Editing a minibinder against a Rhodobacterales globin domain-containing protein

The target is a globin domain-containing protein from Rhodobacterales.

Target sequence: MLTIQQITLVRNNFRRLAPVRLDALQEVYKRFAAMAPEFDGQYHTSLNDRGRTLESIIELSLLSLDHPGALFATLHGLGREYANYGSWKDTYDLISELIIDVFAEHTGDDWTIEHAHAWRTVLHFIAKGMLEGAKSRAVA

Starting binder: DDDDSEGDKFLIKFFLYLLSNAIESGEDDLIEKLIRAAAKDKKVIKKMMEKYKDNPDIIKKIKKIVEEEKKKQ

Predicted starting complex, target first:
């Protein structure tokens, strides 16, 4: 459940991080490759493309967080088209925690536990939408 | 080069899905926010106009918002 305070906090933090967030999101995938190499082969695109894709997912999701029905439908459709359910269900939590880590590092001393809670809530909502879409395609 | 990056292609697809779902849900505030966010990206404007060419109300809204954003310079 997203509160208005949580939405405001993540939107403000994301905006503040604009100069560095593409580099930070590329770092997520570098750390992911080191921590979970058995899943690295699921990505066939460049590091830059992966970082930009993740940035776009977050940016457009944050724009529409106050319209969760339309956002969830969108994430579901994208999950159905792009996500591999088997690998995504096992990796989304690690990716989400890595995002939180890199955003905390770049935010520095202004980072609070409320930032971590709000980002985790938002990223979990995004991941669930994508995962539900991927699951609907796989029907095993 | 002629190819858009996979990240750019994904951004456009995400945007069009979100706009389509906002229109289907009648969420006018979100529709306007999305069009306004895209107003300075000629490629996204072109894709929106092509997708909704047979919907005069949406075309009118796109043109109005794009013109408003141009005036802000």
């Amino acid at each position: 459940m997203l509160t208005i305070q949580q939405i405001t906090l993540v939107r403000n933090n994301f905006r503040r991080l604009a100069p560095v967030r593409l580099d930070a999101l590329q770092e997520v995938y570098k750390r992911f490759a080191a921590m979970a190499p058995e899943f690295d082969g699921q990505y066939h695109t460049s590091l830059n493309d992966r970082g930009r894709t993740l940035e776009s997912i977050i940016e457009l999701s944050l724009l529409s967080l106050d319209h969760p029905g339309a956002l969830f439908a969108t994430l579901h459709g994208l999950g159905r088209e792009y996500a591999n359910y088997g690998s995504w269900k096992d990796t989304y939590d690690l990716i989400s925690e890595l995002i939180i880590d890199v955003f905390a590092e770049h935010t520095g001393d202004d980072w609070t536990i409320e930032h971590a809670h709000a980002w985790r809530t938002v990223l979990h909502f995004i991941a669930k939408g994508m995962l539900e879409g991927a699951k609907s395609r796989a029907v095993a | 080069d002629d190819d858009d990056s996979e990240g750019d292609k994904f951004l456009i697809k995400f945007f069009l899905y979100l706009l389509s779902n906002a229109i289907e849900s009648g969420e006018d505030d979100l529709i306007e926010k999305l069009i306004r966010a895209a107003a300075k990206d000629k490629k996204v404007i072109k894709k929106m106009m092509e997708k909704y060419k047979d919907n005069p109300d949406i075309i009118k809204k796109i043109k109005k918002i794009v013109e408003e954003e141009k005036k802000k310079q």

Every structure and effect on binding described here is a computed estimate, and none has been measured.

1. Is Phe10→Pro + Phe15→Gly a favourable change for binding? No, it is predicted to be far worse than the parent, the best design so far, which here is the starting binder. In the binder's first helix, Phe10 lies against target Thr53, Ile57, Leu78 and Tyr82, and Phe15 against target Leu60. Proline keeps only Thr53, and glycine hardly reaches Leu60. Both edits remove hydrophobic surface and may also unsettle the helix, so neither is kept.

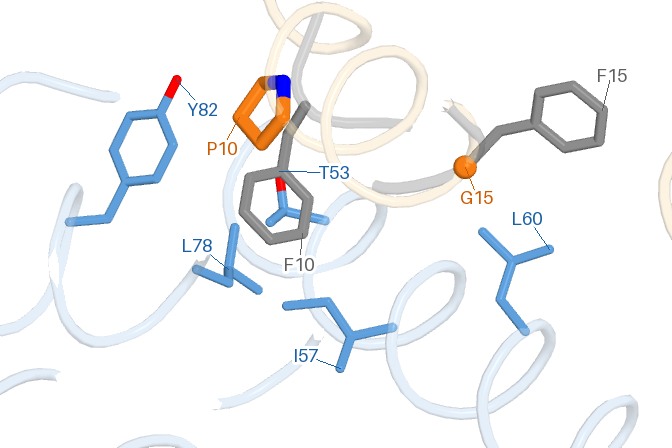
Phe10→Pro + Phe15→Gly near target Thr53, Ile57, Leu60, Leu78 and Tyr82, with old side chains gray, new ones orange and target residues blue. The close-ups each come from a single predicted structure, whose polar contacts are dashed; some don't hold up in repeat predictions, and the text doesn't count them.

2. Suppose Leu11→Ile + Tyr17→Arg + Glu27→Leu is introduced: what happens to binding? It is predicted to improve. In the first helix, Ile11 keeps target Ser56 and trades Leu60 for Thr53. Arg17 rests on target Gly77 and Leu78 as tyrosine does, but turns a hydrogen bond with Glu81 into a salt bridge. In the following loop, Leu27 takes over the contact with target His67. The new charge pair plausibly helps, though no edit is tested alone. All three enter the parent.

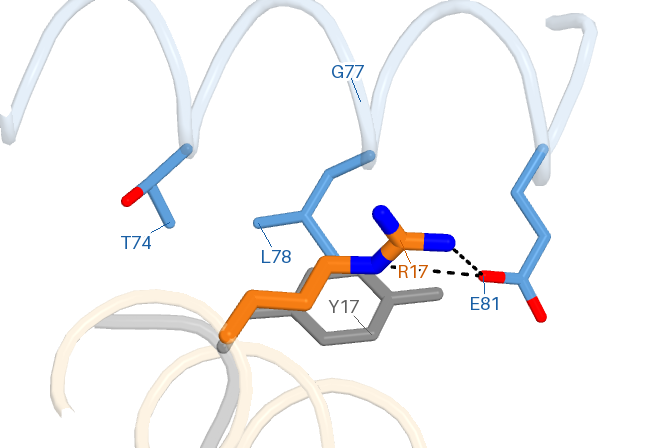
Tyr17→Arg with target Thr74, Gly77, Leu78 and Glu81.

3. What does Asp29→Tyr + Leu34→Phe do to affinity? It sharply reduces predicted affinity, and the binder can no longer be placed reliably. Both positions are in the binder's second helix, where Asp29 sits near the like-charged target Asp66 and Leu34 only grazes target Leu60 and Leu63. Removing a repulsion looks attractive, but two aromatic rings may be hard to accommodate. There are no dependable new contacts to settle the matter, and the parent stays.

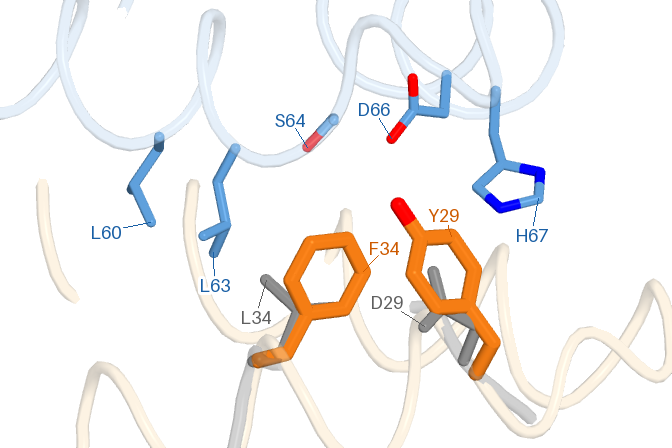
Asp29→Tyr + Leu34→Phe, laid onto the parent's pose, near target Leu60, Leu63, Asp66 and His67.

4. Does Ile11→Leu + Leu34→Glu bind better or worse than the parent? Far worse, by prediction, with no trustworthy bound arrangement. Ile11 contacts target Thr53 and Ser56, and leucine already occupies this position in the starting binder. Suspicion therefore leans toward Glu34, which puts a charge where a leucine may help hold the binder's helices together. Both edits are dropped.

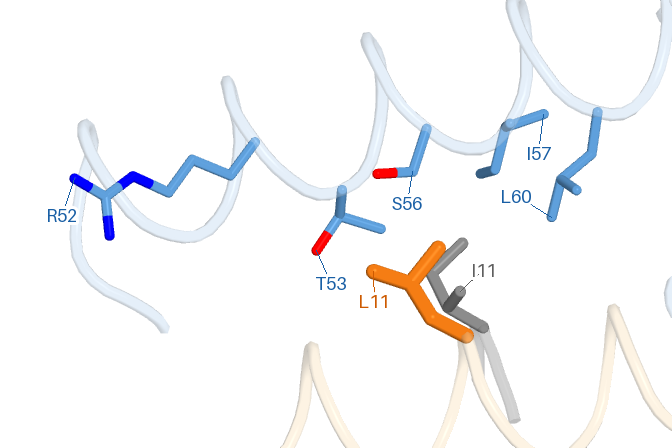
Ile11→Leu with target Arg52, Thr53, Ser56, Ile57 and Leu60.

5. Does Ile11→Lys + Phe14→Pro help or hurt? It is predicted to hurt badly, leaving the binder's position uncertain. The parent's Phe14 nestles among target Ile57, Leu60, Leu71, Thr74, Leu75 and Leu78. Proline cannot fill that largely hydrophobic space and tends to break a helix. Lys11 also brings a positive charge to a turn of helix near target Arg52. Either could contribute, and the parent is unchanged.

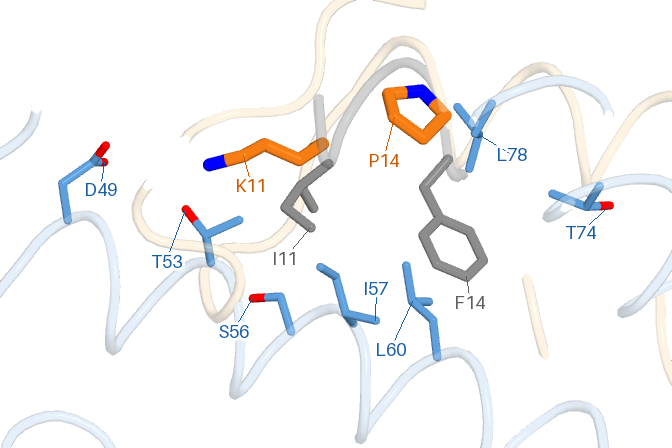
Ile11→Lys + Phe14→Pro, laid onto the parent's pose, near target Thr53, Ser56, Ile57, Leu60, Thr74 and Leu78.

6. Is Leu18→Val + Leu34→Ala favourable? No, predicted binding is weaker. Leu18, in the first helix, reaches target Ser64 and Thr74, whereas the shorter valine meets Leu60 instead. Ala34 has no consistent contact with the target. Binder Phe14 also slips away from target Leu71 and Leu75 and toward Ser56, suggesting that the smaller side chains let the helix settle differently. Neither edit is kept.

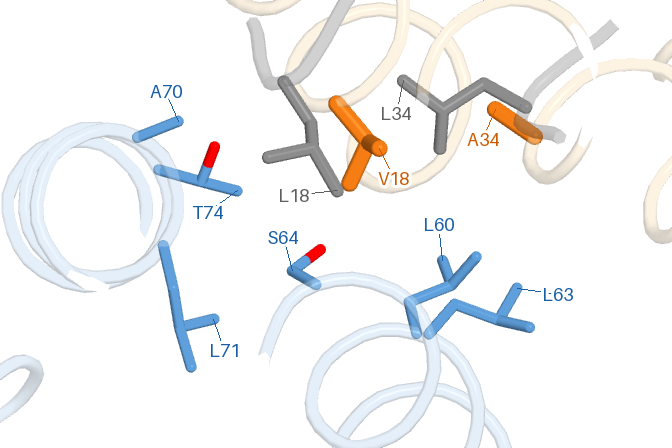
Leu18→Val + Leu34→Ala near target Leu60, Leu63, Ser64 and Thr74.

7. Suppose the binder takes Ser5→Thr + Lys13→Asn: how does binding respond? It is expected to improve. Thr5, just before the first helix, keeps the hydrogen bond to target Asp49 and now also presses against that residue. Lys13 lies along target Glu81 and Tyr82 and forms a salt bridge with Glu81. Asn13 instead hydrogen bonds to both and touches Leu78. A short amide may suit this polar edge, especially with binder Arg17 already paired to Glu81. The two edits share the credit and are carried forward.

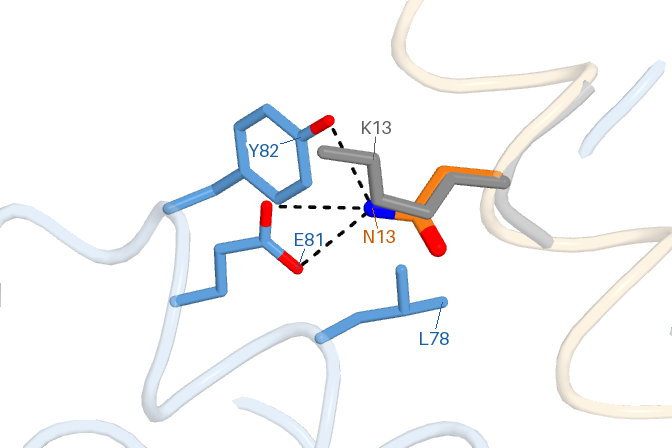
Lys13→Asn with target Leu78, Glu81 and Tyr82.

8. What does Leu18→Ile + Leu30→Ser do to affinity? It lowers predicted affinity greatly. Ile18 retains leucine's contacts with target Ser64 and Thr74. In the second helix, however, Leu30 covers target Ser64 and His67, while the small, polar serine only brushes His67. That lost packing is the more visible suspect, although binder Phe14 also leaves target Leu71. A new salt bridge from binder Lys40 to target Glu59 does not compensate, and the parent stands.

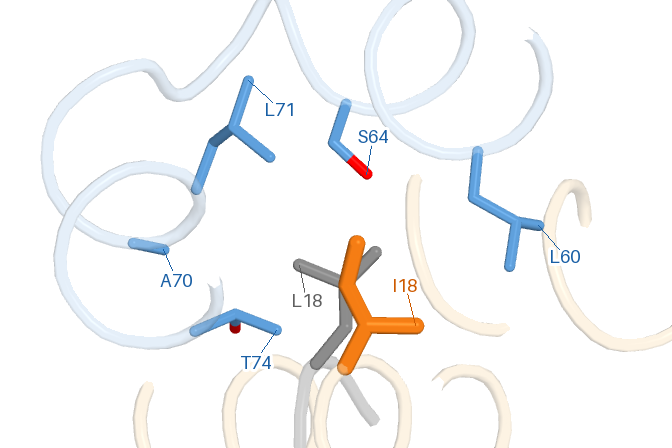
Leu18→Ile with target Leu60, Ser64, Ala70, Leu71 and Thr74.

9. Is Leu30→Asn + Lys33→Trp a better or worse binder than the parent? It is modelled as much worse. Asn30 keeps target His67 and hydrogen bonds to the backbone of Leu63, but loses Ser64. Trp33 still touches target Leu63 and removes a like-charge approach to Arg11, at the cost of lysine's salt bridge with Asp66. Farther off, binder Thr5 lets go of target Asp49. The new hydrogen bond seems a poor exchange for these losses, and both edits are set aside.

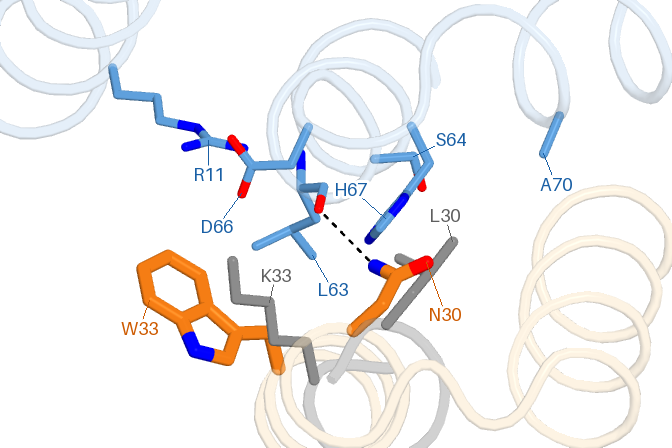
Leu30→Asn + Lys33→Trp near target Arg11, Leu63, Ser64, Asp66 and His67.

10. Does Leu27→Tyr + Leu34→Phe help or hurt? It hurts predicted binding substantially. Tyr27 maintains the contact with target His67, and Phe34 reaches target Leu60 as well as Leu63. Yet binder Leu18 and Leu30 both lose target Ser64. The extra bulk may push neighbouring side chains out of place, so more contact at an edited position need not mean a better interface. The parent remains.

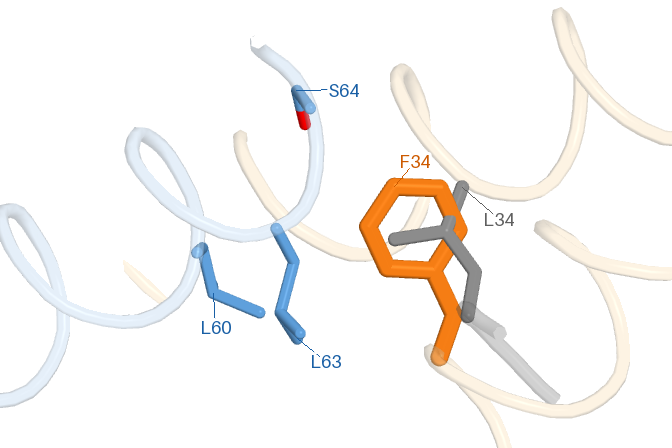
Leu34→Phe with target Leu60, Leu63 and Ser64.

11. Is Phe14→Ile + Lys33→Ile a favourable change? No, it is computed to be strongly unfavourable, and no convincing complex emerges. Isoleucine is hydrophobic, but it is smaller than phenylalanine and probably cannot span the hollow around target Ile57, Leu60 and Leu78. At binder position 33 it also cannot form a salt bridge with target Asp66. The two costs cannot be separated, and neither edit is adopted.

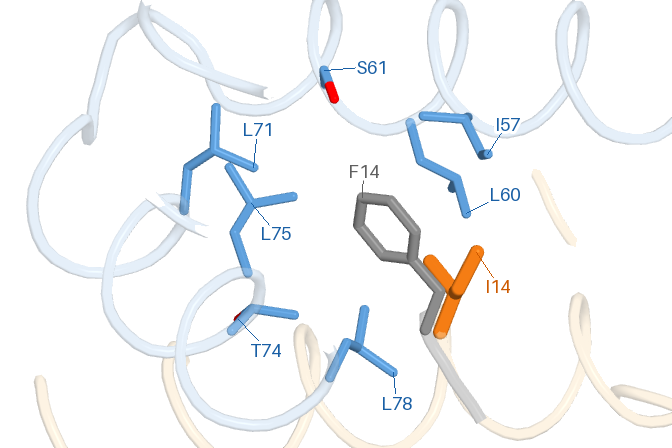
Phe14→Ile, laid onto the parent's pose, near target Ile57, Leu60, Leu71, Thr74, Leu75 and Leu78.

12. Suppose Asp29→Leu + Leu34→Arg is introduced: what becomes of binding? It is predicted to weaken severely, with the docking left in doubt. Leu29 would relieve the repulsion from target Asp66, but Arg34 replaces a hydrophobic neighbour of target Leu63 with a long, charged one. Disturbed packing around binder position 34 would fit the earlier steps, though a role for Asp29 cannot be excluded. The parent is retained.

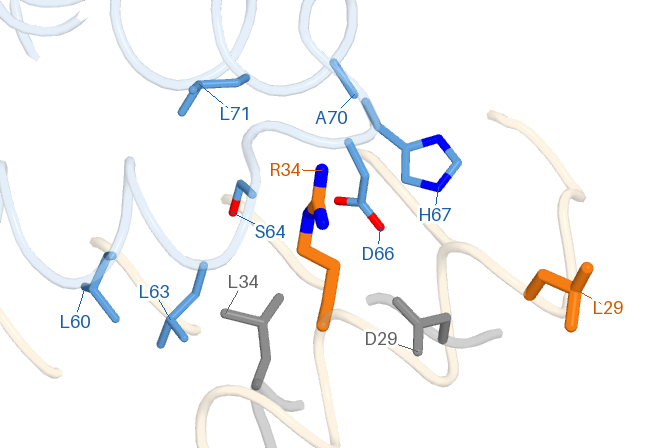
Asp29→Leu + Leu34→Arg near target Leu60, Leu63, Asp66 and His67.

13. What does Phe10→Arg + Leu34→Met do to affinity? Predicted affinity falls a long way. Phe10 now sits among target Ile57, Leu78, Tyr82 and Met130, and arginine abandons these for Thr53 alone. A charged side chain is probably a poor match for that greasy pocket. Met34 also loosens the contact with target Leu63, so the loss cannot be assigned to one position. Both edits are discarded.

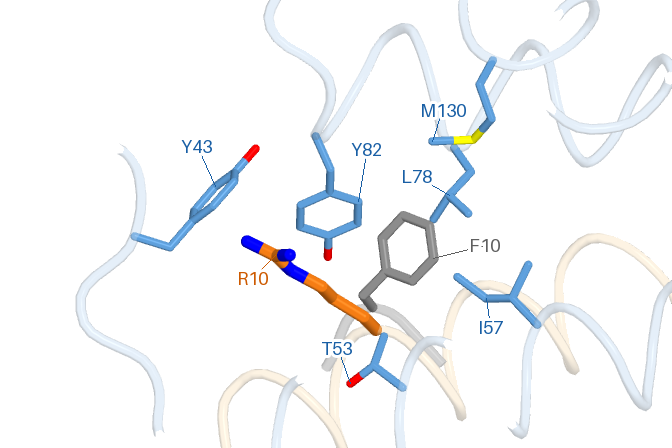
Phe10→Arg with target Tyr43, Thr53, Ile57, Leu78, Tyr82 and Met130.

14. Does Glu6→Pro + Phe15→Arg bind better or worse than the parent? Better, according to the prediction. Glu6 has no lasting target contact in the parent, while Pro6 rests on target Thr45. It sits at the start of the first helix, where proline is usually well tolerated and may steady the backbone. Arg15 touches target Leu60 as phenylalanine does, presumably through its hydrocarbon stem, so a ring is not required there. The pair joins the parent.

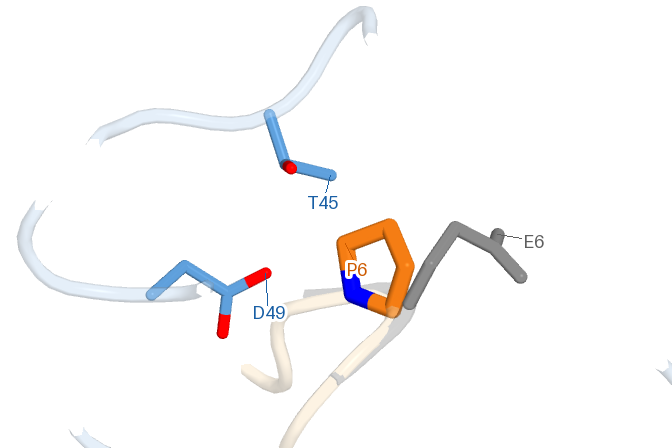
Glu6→Pro with target Thr45 and Asp49.

15. Does Lys9→Arg + Tyr52→Phe help or hurt? Neither, as predicted binding is about the same. Lysine and arginine at binder position 9 both only skim target Tyr82. Binder position 52, in the third helix, stays clear of the target with either ring. These conservative swaps leave the interface much as it is, and they are not carried forward.

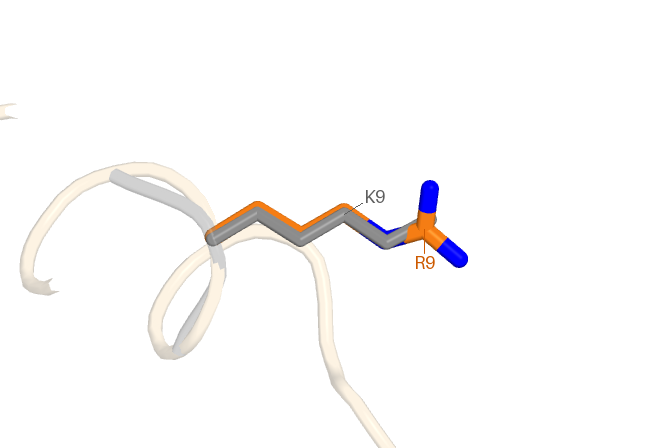
Lys9→Arg, with no target residue close enough to be drawn.

16. Is Asp8→Glu + Arg17→Gln + Met49→Lys favourable? It is predicted to be roughly neutral. Glu8 loses aspartate's salt bridge with target Arg52, but also its like-charge approach to target Asp49. Gln17 keeps target Leu78, loses Gly77 and meets Glu81 with a hydrogen bond in place of a salt bridge. Binder position 49, in the third helix, makes no regular target contact either way. The effects may offset one another, or these salt bridges may matter little. The parent stays.

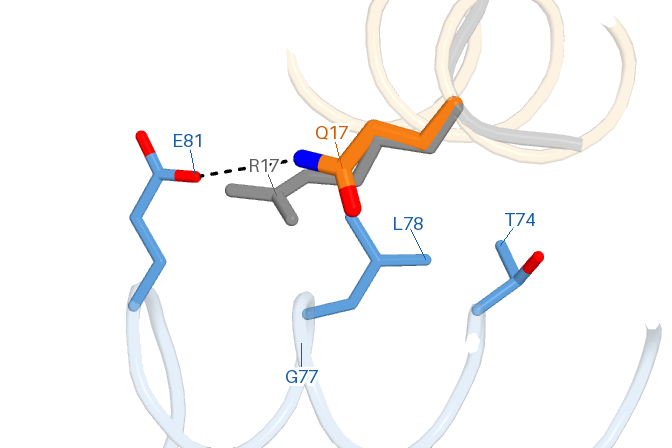
Arg17→Gln with target Thr74, Gly77, Leu78 and Glu81.

The best design overall comes from step 14 and carries Ser5→Thr + Glu6→Pro + Leu11→Ile + Lys13→Asn + Phe15→Arg + Tyr17→Arg + Glu27→Leu. It is predicted to bind far better than the starting binder, with a confidently modelled interface.

Final binder: DDDDTPGDKFIINFRLRLLSNAIESGLDDLIEKLIRAAAKDKKVIKKMMEKYKDNPDIIKKIKKIVEEEKKKQ

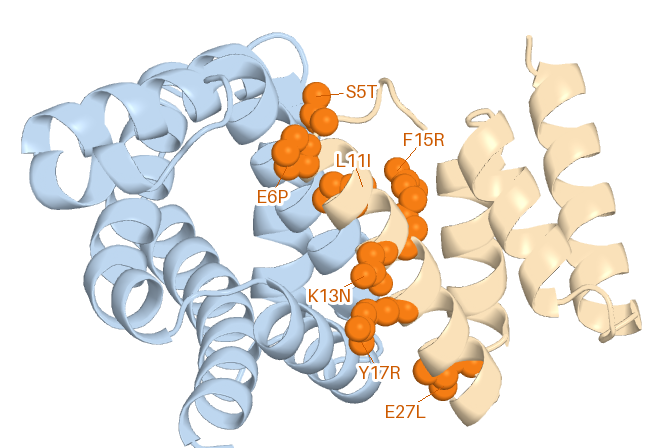
The whole final complex, with the target pale blue, the binder pale orange and side chains that differ from the start shown as orange spheres.

For this target, the predictions favour a hydrophobic centre with polar edges, though every step combines edits and single-position preferences are inferences. Binder Phe10 and Phe14 appear to carry the centre, filling the surface around target Ile57, Leu60, Leu78 and Tyr82. Leu18 and Leu30 cover target Ser64, with Leu27 beside His67 and Ile11 against Thr53 and Ser56. Leu34 is best retained despite its modest contact, since every variant replacing it fares worse.

At the edges, the predictions favour hydrogen-bonding side chains at binder positions 13 and 17 for target Glu81, Thr5 and Pro6 near target Asp49 and Thr45, and Lys33 opposite target Asp66. Binder position 15 accepts either phenylalanine or arginine against target Leu60. The changes to avoid are shrinking or charging the central phenylalanines, making position 30 polar, and placing proline or glycine in the middle of the first helix.